Designing a minibinder against D,D-heptose 1,7-bisphosphate phosphatase

The target is D,D-heptose 1,7-bisphosphate phosphatase from Alphaproteobacteria. The site is a mostly helical patch where hydrophobic and charged side chains lie close together.

Target sequence: MKRKAVFLDRDGVLNKPIIREGRSFAPKTLEEFNLIEGATDAVNRLNEAGYLTIVVTNQKDVGTGDLDAIILDRMHKKLRSAMSLDDILVCTCVDECWCYKPNPGMFREAEKKFNIDLRSSFMVGDRWRDIDAGYNIGCTTIFIDWGYTEGLKRQPNFTVNSIFEAASLILNSHD

Starting binder, 80 residues: MKMTYREAVFLALEIMLEEAARQGLTVTEAEEDKILTFAVKKIGPAIVEKMSGEYEETRAEAEAAFRKNAAEDIRELFAR

All structures here are predicted by computer, and every outcome is calculated from the modelled interface rather than measured.

In the starting model, Y5, V9 and F10 on the binder's first helix rest against target I70. Binder Y5 also hydrogen-bonds to target D68, and binder R6 forms a salt bridge with target D73. On the second helix, binder L36 meets target I70, I71 and R74, while binder V40 meets target D68 and I70. Binder E29, E32 and D33 face the positive charges of target R74 and K78. Further along, binder A46 touches target D68, binder V48 touches target G63, and binder M51 touches target A69 and I70.

Each mutant is made from, and compared with, the current lead, meaning the best design so far.

1. What happens when E29V+D33Y replaces two acids on the binder's second helix? Prediction: The mutant comes out far behind the starting design, which remains the current lead. Before the changes, binder E29 forms a salt bridge with target K78, and binder D33 pairs with target R74 and K78 while touching L30. Afterwards, the binder cannot be placed with confidence. Neither valine nor tyrosine is charged, so lost charge pairing is a likely cause, though the two changes cannot be judged separately.

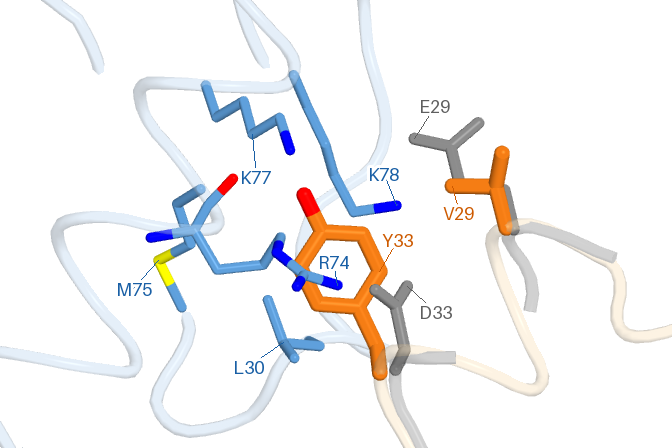
E29V+D33Y is laid onto the earlier pose near target L30, R74 and K78, with old side chains gray, new ones orange and target residues blue. In every panel, a dashed line is a polar contact in that particular model; the text counts only contacts that most of the models share.

2. How does K50R, an exchange of positive side chains on the second helix, fare? Prediction: The modelled interface improves, and K50R is carried forward. Neither the lysine nor the arginine keeps a steady contact with the target. Elsewhere, binder A46 loses touch with target D68, and binder M51 with target A69. These contacts do not explain the gain.

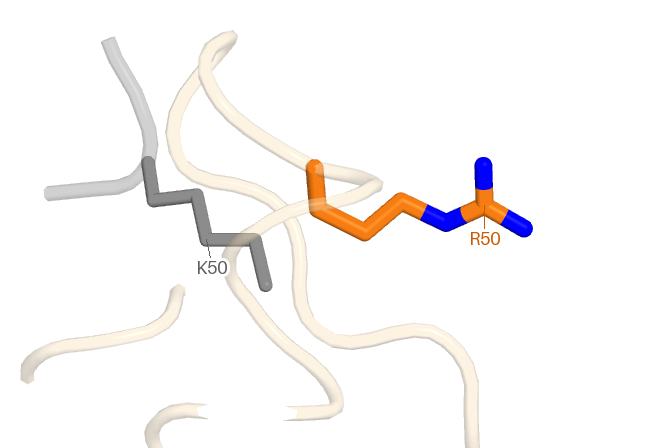
K50R is shown with the old binder laid onto the new pose and no target residue near enough to draw.

3. What does F10Y do on the first helix? Prediction: The calculation strongly disfavors it, and the current lead stands. Binder F10 lies against target I70, whereas the mutant has no reliable pose. Tyrosine adds only a hydroxyl to the ring. That polar group may be awkward in this particular binder sequence, but there are no dependable new contacts to show why.

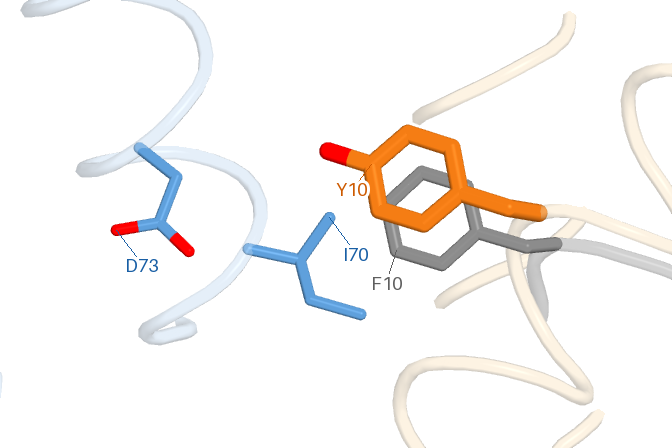
F10Y is shown beside target I70 and D73.

4. What follows from altering both contact helices with R6H+V9L+E29L+L36M? Prediction: The effect is strongly negative, and none of the changes is kept. In the current lead, binder R6 and E29 form salt bridges with target D73 and K78 respectively, and binder R6, V9 and L36 all touch target I70. The mutant's position on the target is uncertain. Histidine is shorter than arginine and usually neutral, and leucine has no charge, so both bridges are probably lost just as the hydrophobic surface is reshaped.

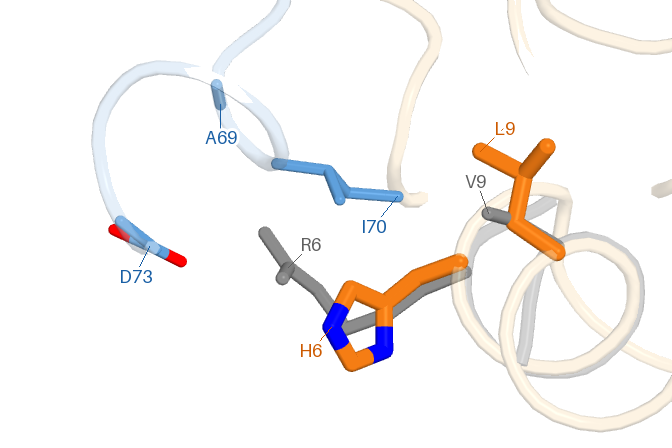
R6H and V9L are overlaid on the earlier pose, near target A69, I70 and D73.

5. Where does Y5A+E29K+E32Y+T37F leave the design? Prediction: The modelled interface deteriorates sharply, so the current lead stays. Binder Y5 ordinarily contacts target D68 and I70, binder E29 and E32 pair with target K78 and R74, and binder T37 only grazes target L30 and I71. No trustworthy arrangement emerges for the mutant. Several causes are plausible: alanine cannot supply tyrosine's hydrogen bond, lysine brings like charges together, E32Y removes an acid, and phenylalanine may crowd the edge of the site.

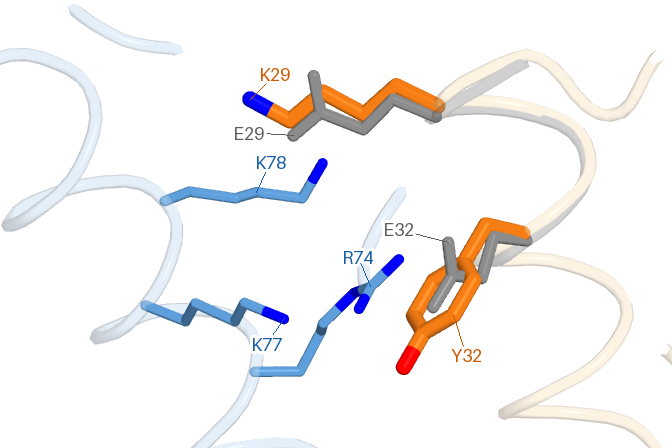
E29K and E32Y are overlaid on the earlier pose, near target R74, K77 and K78.

6. What is the effect of T58N, in a binder loop? Prediction: The change is predicted to be helpful and joins K50R in the current lead. Neither residue has a lasting contact with the target. Asparagine adopts some turn conformations more readily than threonine and may suit the loop, but the contacts themselves offer no explanation.

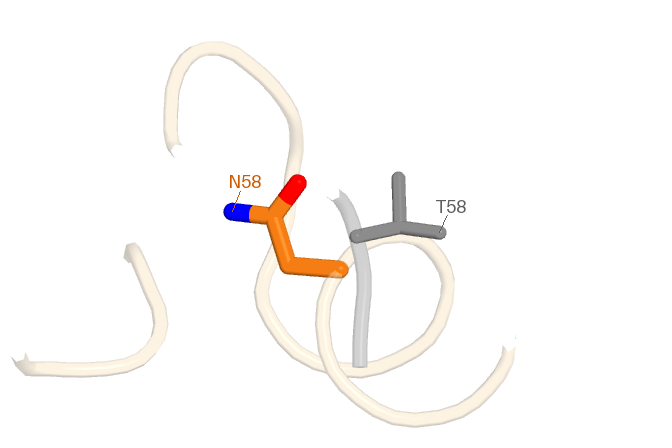
T58N is shown with no target residue within drawing distance.

7. How does the interface respond to R6H+F10V+E29D+L36F? Prediction: This mutant falls far behind and is set aside. Binder R6, F10 and L36 all bear on target I70 in the current lead, and binder R6 and E29 supply salt bridges. With the changes, the model gives no dependable placement. Aspartate keeps glutamate's charge but has less reach, and shrinking one hydrophobic side chain while enlarging another may spoil the fit. No single change can be blamed from this result.

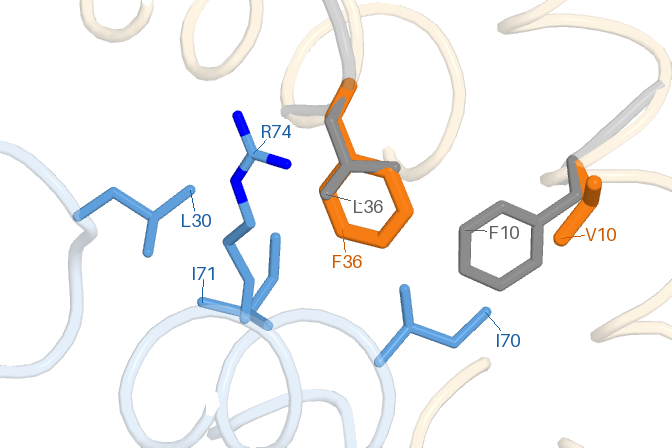
L36F and F10V are laid onto the earlier pose beside target L30, I70, I71 and R74.

8. What comes of V9P+F10A+E29D+V40F? Prediction: The combination is predicted to be very harmful, and the current lead is unchanged. Beforehand, binder V9 and F10 cover target I70, binder V40 meets target D68, I70 and I71, and binder E29 pairs with target K78. The mutant cannot be positioned reliably. Proline tends to disrupt helices, alanine removes a broad packing surface, and phenylalanine needs more room than valine. Any of these, or the shorter acid, could contribute.

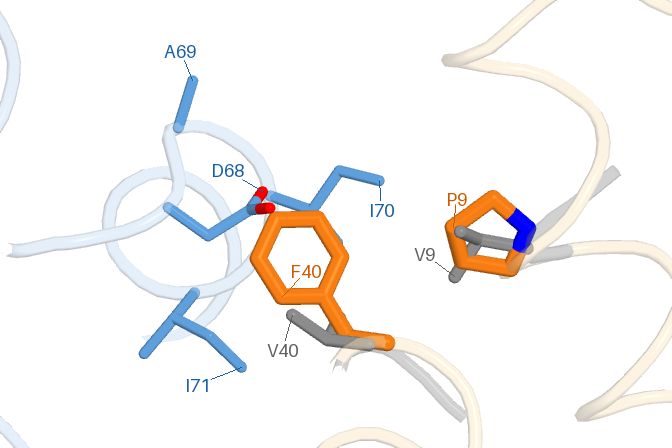
V40F and V9P are laid onto the earlier pose beside target D68, A69, I70 and I71.

9. What does L36Q alone do on the second helix? Prediction: Its effect is large and negative, so leucine stays. Binder L36 nestles against target I70, I71 and R74, and with glutamine there the predicted complex becomes uncertain. Leucine suits the two isoleucines and the hydrocarbon stretch of the arginine. Glutamine's amide needs hydrogen-bond partners, which this largely hydrophobic spot probably supplies poorly.

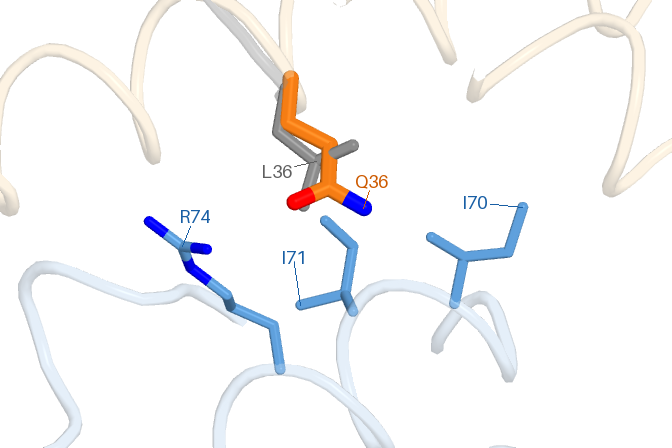
L36Q is overlaid on the earlier pose with target I70, I71 and R74.

10. How does F10Y+L13F+A46Q+V48K, with two changes on each contact helix, compare? Prediction: It comes out ahead, and all four changes pass into the current lead. Binder Y10 rests on target I70 as the phenylalanine does, while binder positions 13, 46 and 48 have no steady target contact before or after. Binder Y5 loses its packing against target I70.

Recall that F10Y alone is strongly disfavored in mutant 3. Here it has three companions and a background containing T58N, so its effect appears to depend on the surrounding sequence. The contacts do not reveal which change brings the gain.

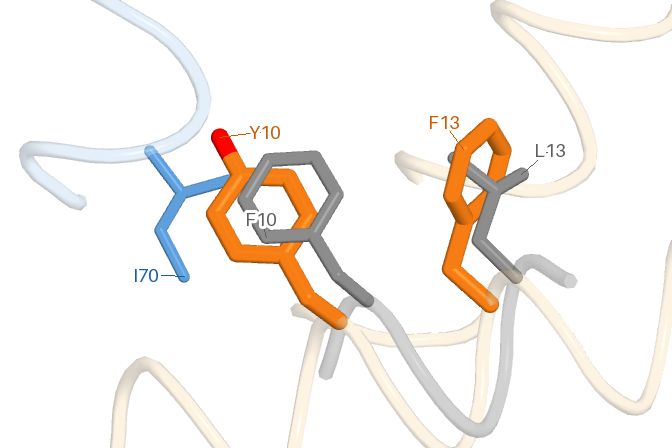
F10Y and L13F are shown with target I70.

11. What happens with L36F by itself? Prediction: The modelled interface deteriorates greatly, and the change is dropped. In the current lead, binder L36 touches target I70 and R74. Phenylalanine keeps both contacts and also reaches target I71, so touching more of the target does not guarantee a better result. Taken with L36Q, this suggests that the position needs a suitable shape as well as hydrophobicity, and that a rigid ring fits poorly.

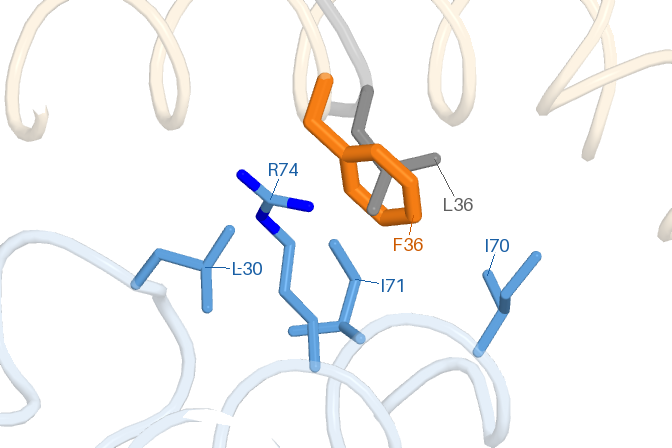
L36F is shown among target L30, I70, I71 and R74.

12. What is the result of A39L+K68E, on the binder's second and third helices? Prediction: The pair is disfavored by the calculation, and neither change is kept. Neither position engages the target steadily, before or after. Elsewhere, binder Y5 gains packing against target D68, binder Y10 hydrogen-bonds to target D73, and a backbone hydrogen bond links binder E29 with target R74. These additions leave the poorer outcome unexplained.

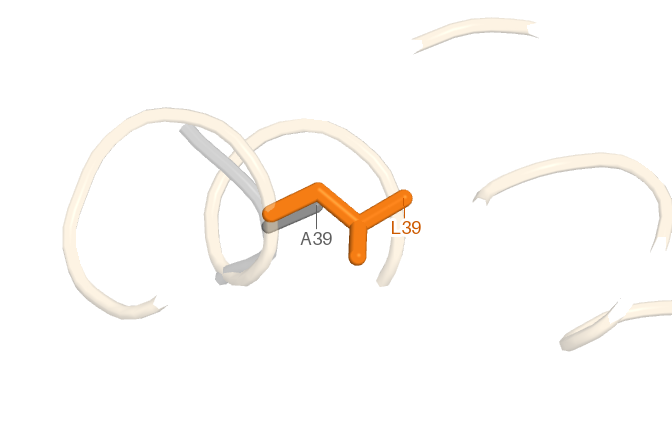
A39L is shown with no target residue close enough to include.

13. How does the design fare with K41D+E57F, on the second helix and in a loop? Prediction: The effect is positive, and this mutant becomes the current lead. Both positions lack steady target contacts in either form, although binder Y5 gains packing against target D68. One change reverses a charge and the other swaps an acid for a ring. An indirect adjustment of the binder is possible, but neither change can take the credit alone.

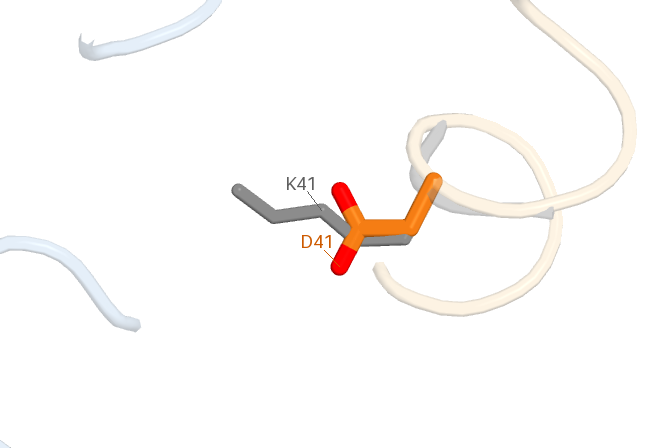
K41D is shown with no target residue near enough to draw.

14. What does E29V+L36I do to the second helix's side of the interface? Prediction: The mutant comes out behind, and the current lead holds. Binder E29 forms a salt bridge with target K78, whereas valine only brushes target R74 and K78. Binder I36 retains leucine's contacts with target I70 and R74. The missing bridge is the most visible candidate for the decline, though isoleucine's different branching may also matter.

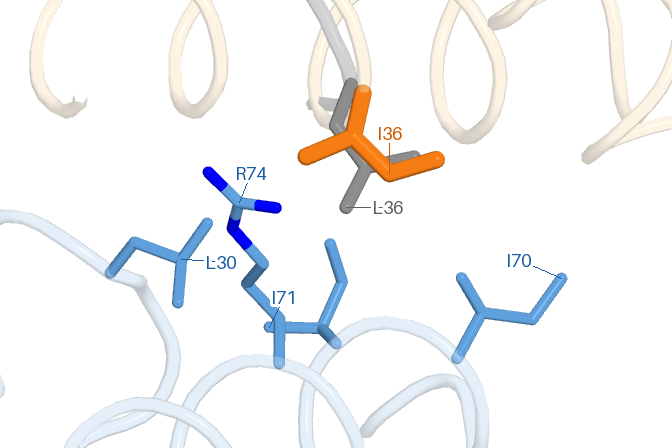
L36I is shown beside target L30, I70, I71 and R74.

15. What happens when R6F+E29Q+E32M+D33E replaces four charged residues? Prediction: The calculation heavily disfavors the set, and it is discarded. In the current lead, binder R6 pairs with target D73, and the three binder acids pair with target R74 and K78. The mutant has no convincing placement. Three changes remove a charge and the fourth lengthens an acid, which probably dismantles much of this network.

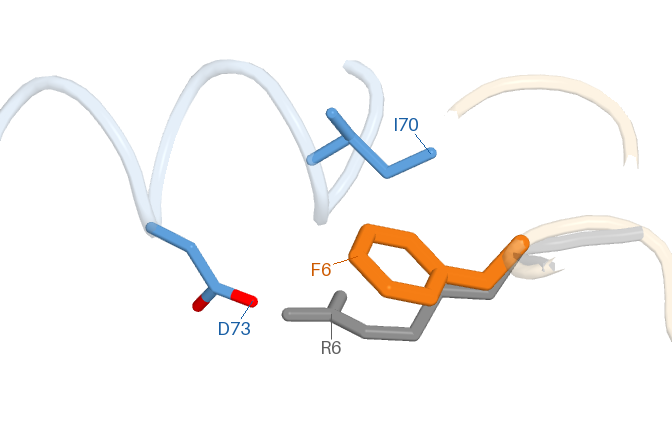
R6F is laid onto the earlier pose near target I70 and D73.

The best design overall is mutant 13, which carries F10Y+L13F+K41D+A46Q+V48K+K50R+E57F+T58N. It comes out far ahead of the starting design in the prediction, and its interface is modelled with confidence.

Final sequence: MKMTYREAVYLAFEIMLEEAARQGLTVTEAEEDKILTFAVDKIGPQIKERMSGEYEFNRAEAEAAFRKNAAEDIRELFAR

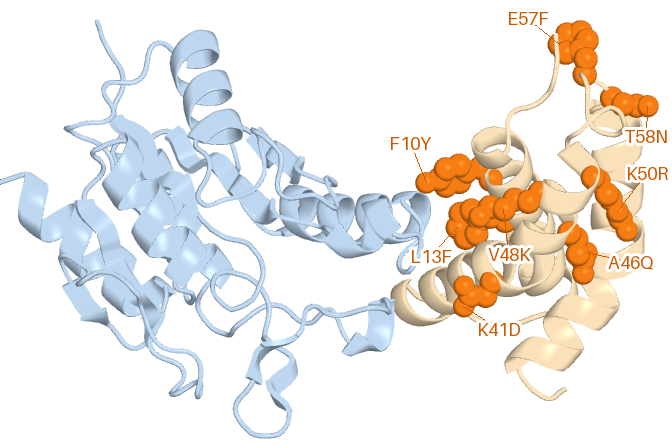
The final complex is shown with the target pale blue, the binder pale orange and side chains that differ from the start as orange spheres.

What does this target want from a binder? The predictions favor hydrophobic cover over target I70, supplied by binder Y5, V9, Y10, L36 and V40 together with the long side chain of binder R6. Binder V40 also reaches target D68 and I71. The clearest preference is for leucine at binder position 36, where both polar glutamine and bulky phenylalanine are strongly disfavored on their own. Every lead has an aromatic ring at binder position 10, although tyrosine's suitability appears to depend on context.

Around that center, the predictions favor complementary polar groups: binder Y5 hydrogen-bonded to target D68, binder R6 opposite target D73, and acids at binder positions 29, 32 and 33 facing target R74 and K78. Mutants that neutralize, reverse or resize these charges all fall behind, as does the one with a proline in the first helix. Such changes look best avoided, though each is seen only in combination with others. Apart from F10Y, the retained changes lie at positions without steady target contact, so the calculations favor preserving the hydrophobic center and its salt bridges while varying the residues beyond them.